# Mutating a Nanobody Against a Regulatory Protein

Target, a regulatory protein (possibly a single domain): MPSFKIDLSTAVVFVATAPEPKMVNKKTGERAVDRETNASLSTVGLLVSDEGEGNLYQVTVPETGLPEGLTPGMPVRVVGLKARDWENEFNGQKRHGISFRAVALTAGA

Starting nanobody, numbered sequentially along the chain: QVQLVESGGGLVQAGGSLRLSCAASGSILSFQFTGWYRQAPGKQRELVAAIILESTIVYADSVKGRFTLSRDNAKNTVYLQMNSLKPEDTAVYYCNVFTETAYWGQGTQVTVSS

In silico complex, binder last:
Amino acid sequence: MPSFKIDLSTAVVFVATAPEPKMVNKKTGERAVDRETNASLSTVGLLVSDEGEGNLYQVTVPETGLPEGLTPGMPVRVVGLKARDWENEFNGQKRHGISFRAVALTAGA
Amino acid sequence: QVQLVESGGGLVQAGGSLRLSCAASGSILSFQFTGWYRQAPGKQRELVAAIILESTIVYADSVKGRFTLSRDNAKNTVYLQMNSLKPEDTAVYYCNVFTETAYWGQGTQVTVSS
Repeated sequence: MPSFKIDLSTAVVFVATAPEPKMVNKKTGERAVDRETNASLSTVGLLVSDEGEGNLYQVTVPETGLPEGLTPGMPVRVVGLKARDWENEFNGQKRHGISFRAVALTAGA
Repeated sequence: QVQLVESGGGLVQAGGSLRLSCAASGSILSFQFTGWYRQAPGKQRELVAAIILESTIVYADSVKGRFTLSRDNAKNTVYLQMNSLKPEDTAVYYCNVFTETAYWGQGTQVTVSS
């Protein structure tokens, strides 16, 4: 599935929930990794305000792209935000959604 | 330093209503981010609603249409009106603001019985 670049040039972004490790399997503790760099991945909740409208997103970021000390309410800039449709099938039922990924976050707005 | 005091929690039956208050020691107009979070036993703290910048309000999907966030600038107080409460809304609710760092209240317990 293709990915689409998301333009945030007119947006203000805040941390909604601090980064957490992204798991492949919660019972084994297996972490998701970036296939190109082998960096561990985390998920961060971001609150994006653009043109008076606010939305919440869960965004995957490699840990090499996360500054320390991210806390709820902190303004951040988002580097390389992309969206990708996904689809899978479980027990004959199709499921779909949109995943979000960024290269990095930087502190400050 | 910012101090936050939550109030208004309690025990309520499903379908009921509660109004939470968060009083701030500083001017709430100076905060670019003011939010309500909640944490249920065994779960991670999650955003419920936030006011960002001057007037943009964002709600978690699980509470849209049932909860209303508002503020009274003269009283430096933020309110969370919670209607049509469900047992899954049971949690400790925390008020938060961000300035140079995050500030949190002590939390107020909301318990919704079926």

Every structure and binding effect described here is computed rather than measured.

## Variant 1

How does the nanobody fare with I to S at position 52, in CDR2?

Result: Predicted binding is far weaker. I52 rests against target F14, L47 and S49, whereas the variant cannot be placed reliably. Serine is probably too small and polar for this largely hydrophobic patch.

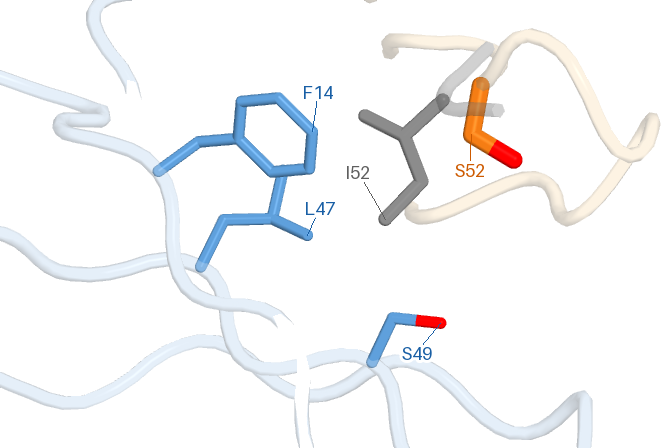
I to S at position 52, overlaid on the template's pose, with the old side chain gray, the new one orange, and target F14, L47 and S49 blue. Dashes in these pictures mark polar contacts in a single prediction; the text follows the consensus of the predictions, so the two can differ.

## Variant 2

What follows from L to F at position 53 (CDR2) with F to Y at position 98 (CDR3)?

Result: Predicted binding is essentially unchanged, so the template stays. Position 53 still touches target V12 and F14, and position 98 still covers target G73, M74 and P75. The mutations could be neutral or could offset each other.

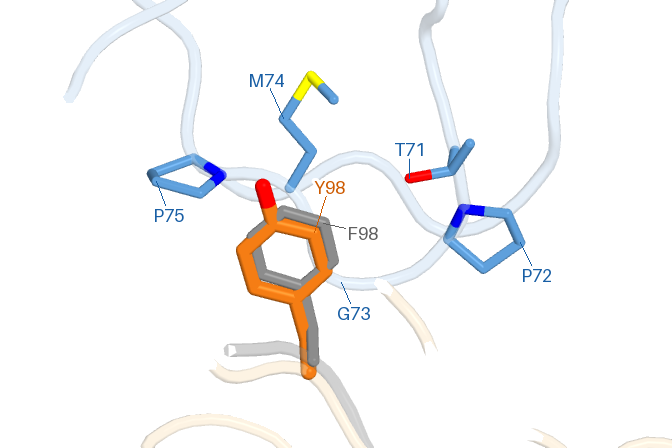
F to Y at position 98, beside target T71 through P75.

## Variant 3

What does F to P at position 33, in CDR1, do?

Result: It is predicted to diminish binding sharply. F33 contacts target F14 and G73; with proline, no dependable binding arrangement emerges. Losing the aromatic ring and constraining the backbone may both contribute.

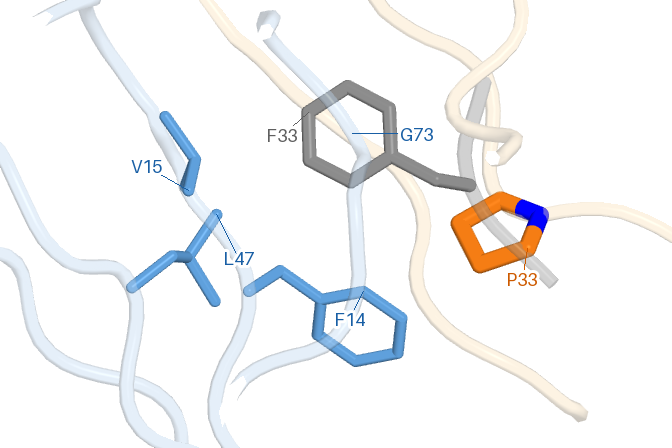
F to P at position 33, overlaid on the template's pose near target F14 and G73.

## Variant 4

What about F to G at position 33 with F to N at position 98?

Result: The modelled interface deteriorates severely, leaving the nanobody's placement uncertain. The pair removes rings that cover target F14 and the target's G73 to P75 stretch, probably sacrificing too much nonpolar contact.

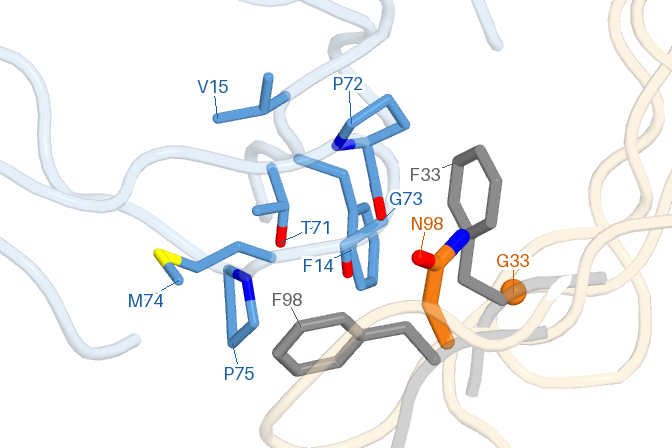
F to G at position 33 and F to N at position 98, overlaid on the template's pose near target F14 and T71 through P75.

## Variant 5

How does V to D at position 58, in CDR2, affect the design?

Result: The variant is predicted to bind far more weakly. V58 lies against target L47, G54 and N55, and no convincing fit is found with aspartate. Burying a charge beside leucine is a likely cost.

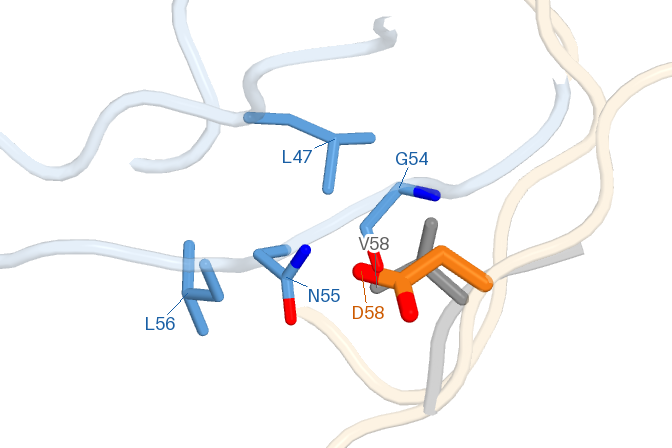
V to D at position 58, with target L47, G54, N55 and L56.

## Variant 6

What happens with F to Y at position 98 alone?

Result: Predicted binding is stronger, and this variant becomes the template. Tyrosine keeps the contacts with target G73, M74 and P75, so these do not explain the gain. Comparison with variant 2 suggests that the nanobody's F53 cancels the benefit there.

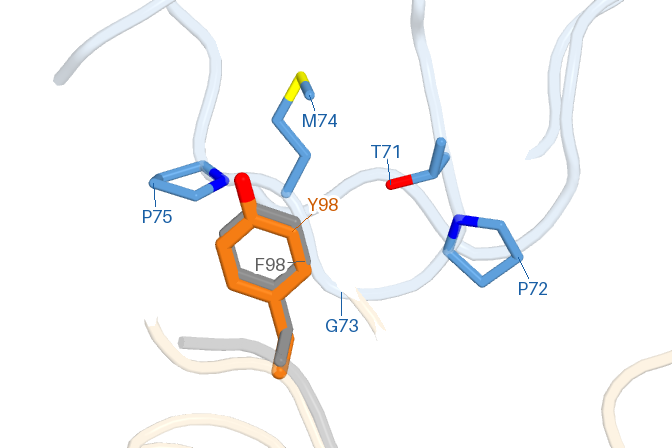
F to Y at position 98, alongside target G73, M74 and P75.

## Variant 7

Within CDR2, what comes of A to D at position 50 plus I to F at position 52?

Result: Predicted binding falls steeply, and no trustworthy complex emerges. In the template, A50 grazes target L47 while I52 meets target F14, L47 and S49. A charge near this patch, an oversized ring or both could be responsible.

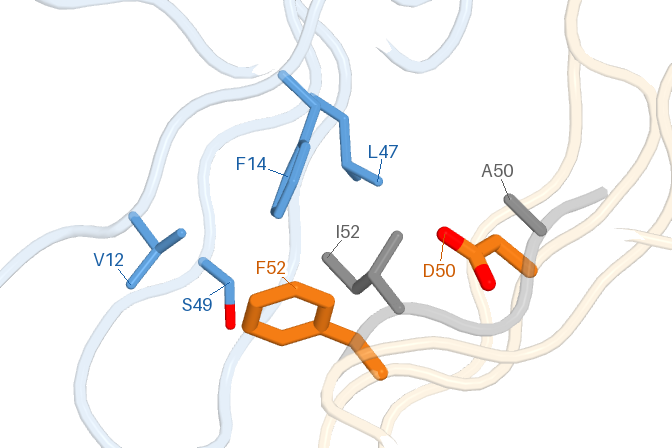
A to D at position 50 and I to F at position 52, near target F14, L47 and S49.

## Variant 8

How does CDR2 respond to L to F at position 53, T to V at position 56 and V to I at position 58?

Result: The modelled interface deteriorates. Position 53 keeps target F14 but loses V12, position 56 shifts from target E53 to G52, and position 58 loses target N55. The bulkier side chains may fit less well, though no single mutation can be blamed.

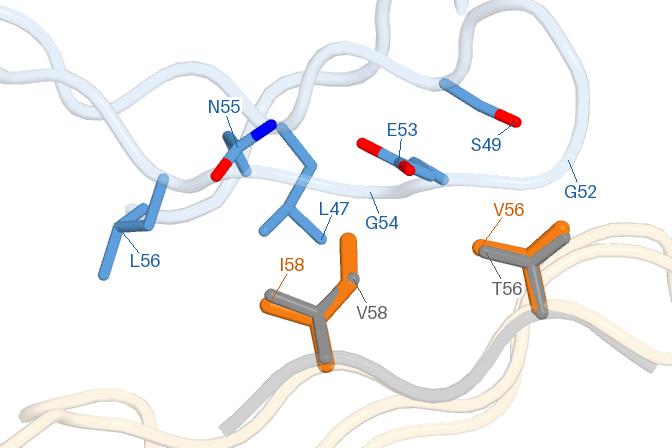
T to V at position 56 and V to I at position 58, with target L47 and G52 through L56.

## Variant 9

What is the effect of F to Y at position 33 with T to H at position 56?

Result: The pair is predicted to diminish binding. Position 33 retains target F14 and G73 but loses the template's contact with target L47. Position 56 trades target E53 for G52 and forms a hydrogen bond to target S49, which apparently does not compensate.

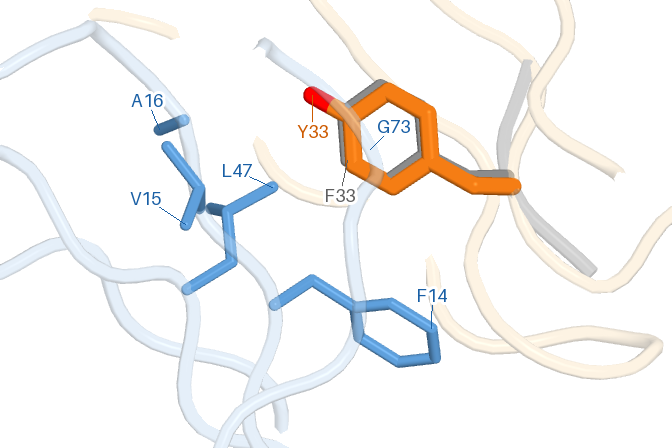
F to Y at position 33, near target F14, L47 and G73.

## Variant 10

How does V to L at position 58 compare with the template?

Result: Predicted binding is weaker. Leucine reaches the same target residues, L47, G54 and N55, but the nanobody's own L47 loses contact with target L56. The longer side chain may disturb neighbouring packing.

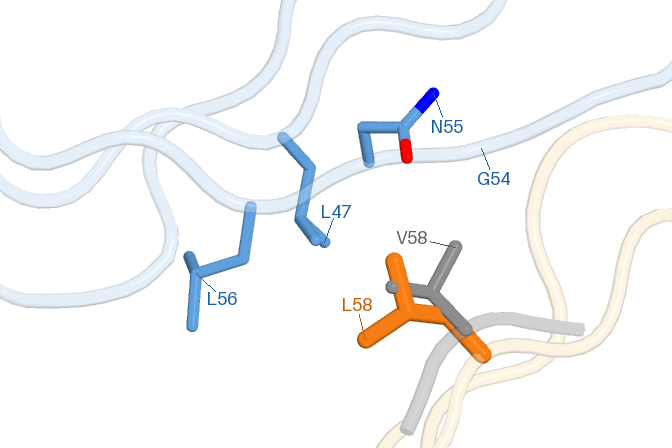
V to L at position 58, beside target L47, G54, N55 and L56.

## Variant 11

What comes of F to Y at position 33 with N to M at position 96, in CDR3?

Result: The modelled interface improves, and both mutations enter the template. Y33 preserves contacts with target F14, L47 and G73, while M96 settles against target P72, which asparagine only brushes. A nonpolar side chain plausibly suits the proline ring, but neither mutation is tested alone.

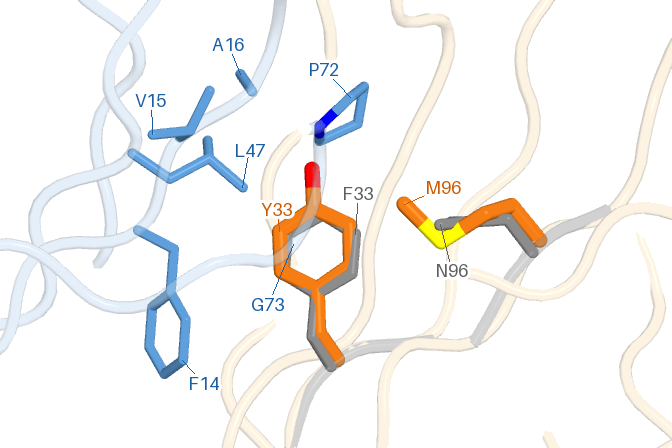
F to Y at position 33 and N to M at position 96, with target F14, L47, P72 and G73.

## Variant 12

What do M to S at position 96 and Y to H at position 98 do together?

Result: Predicted binding is much weaker. Position 96 loses target P72 and finds no lasting partner. Position 98 leaves target G73, M74 and P75 and merely skims G54 and N55. These smaller, polar residues seem unable to hold CDR3 on the target loop.

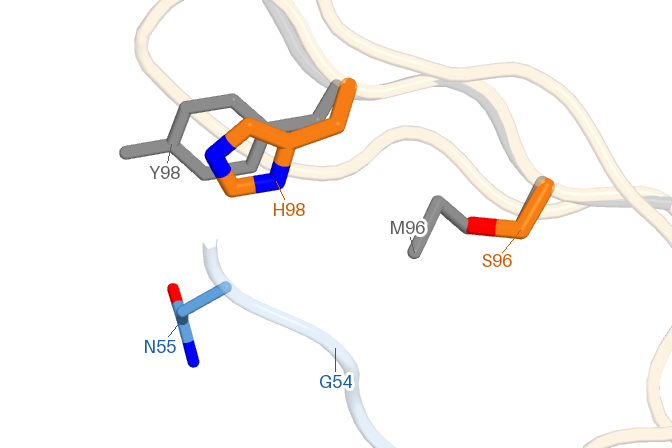
M to S at position 96 and Y to H at position 98, with the template overlaid on the new pose near target G54 and N55.

## Variant 13

What about F to I at position 31 and T to V at position 34 (CDR1), plus A to S at position 102 (CDR3)?

Result: Predicted binding holds about level, and the template is kept. Neither CDR1 position engages the target consistently, before or after. Where A102 grazes target P72, S102 hydrogen-bonds to its backbone and to target T71. The nanobody's I52 also gains contact with target L47, yet these additions bring no clear benefit.

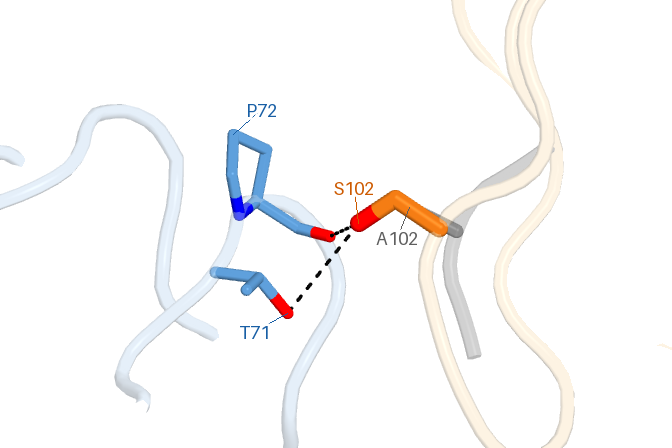
A to S at position 102, beside target T71 and P72.

## Variant 14

How do just F to I at position 31 and A to S at position 102 perform?

Result: Predicted binding again roughly matches the template, so neither is retained. Position 31 stays disengaged, while S102 and I52 gain the same contacts as in variant 13. The hydrogen bonds may only replace ones made with water.

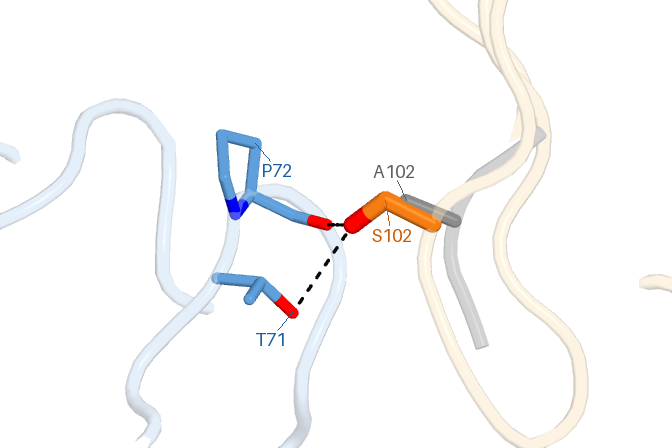
A to S at position 102, with target T71 and P72.

## Variant 15

What follows from I to T at position 28 (CDR1), I to V at position 52 and M to L at position 96?

Result: This variant is predicted to bind more tightly and becomes the template. V52 touches target F14 and L47, where I52 in the preceding template touches only F14, although the nanobody's L47 loses target L47. L96 keeps target P72, and position 28 has no persistent contact either way. Compact hydrophobic side chains may fit better, but the credit belongs to the combination.

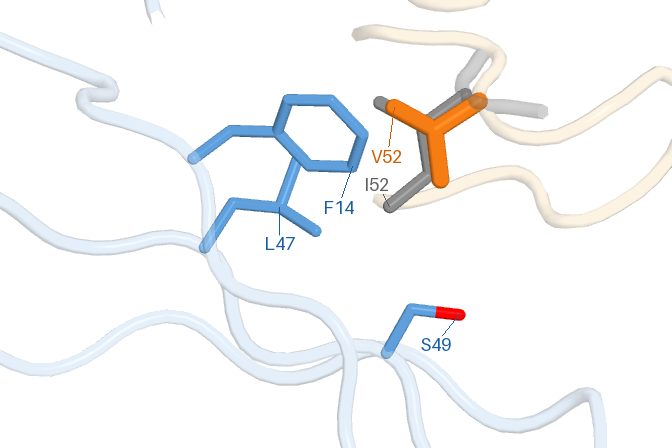
I to V at position 52, near target F14, L47 and S49.

## Variant 16

What happens with Y to E at position 33, L to Y at position 53 and V to Y at position 58?

Result: Predicted binding drops drastically, with no reliable placement. In the template, Y33 meets target F14 and G73, L53 meets target V12 and F14, and V58 meets target L47, G54 and L56. Added charge and bulk probably suit these nonpolar surfaces poorly.

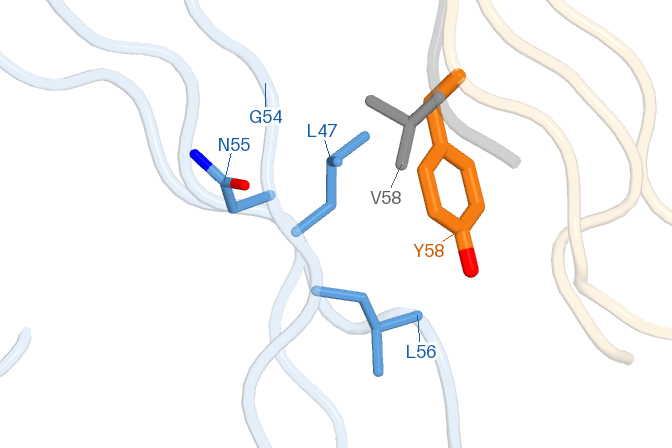
V to Y at position 58, beside target L47, G54, N55 and L56.

## The final design

Variant 15 is the best overall, with far stronger predicted binding than the start. It carries I to T at position 28, F to Y at position 33, I to V at position 52, N to L at position 96 and F to Y at position 98.

Final sequence: QVQLVESGGGLVQAGGSLRLSCAASGSTLSFQYTGWYRQAPGKQRELVAAIVLESTIVYADSVKGRFTLSRDNAKNTVYLQMNSLKPEDTAVYYCLVYTETAYWGQGTQVTVSS

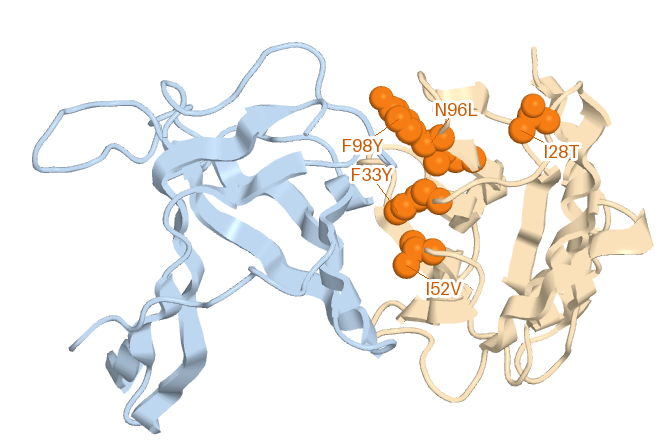
The final complex, with the target pale blue, the nanobody pale orange and side chains that differ from the start as orange spheres.

## What this target wants

The predictions favor closely fitted, largely nonpolar contact in two areas. On the target's strands, around V12, F14 and L47, they favor a nanobody with an aromatic ring at 33, valine or isoleucine at 52, leucine at 53 and valine at 58. On the target's P72 to P75 loop, they favor leucine or methionine at 96 and tyrosine at 98.

The unmutated nanobody framework supports this confidently modelled interface: Y37 hydrogen-bonds to the backbone of target A16, and both Y37 and W104 rest on target P72.

The predictions argue against charges at nanobody positions 33, 50 and 58, extra bulk at 52, 53 and 58, proline at 33, and small or polar replacements for the main packing residues, though several of these lessons rest on combined mutations. Extra hydrogen bonds do not by themselves ensure stronger predicted binding.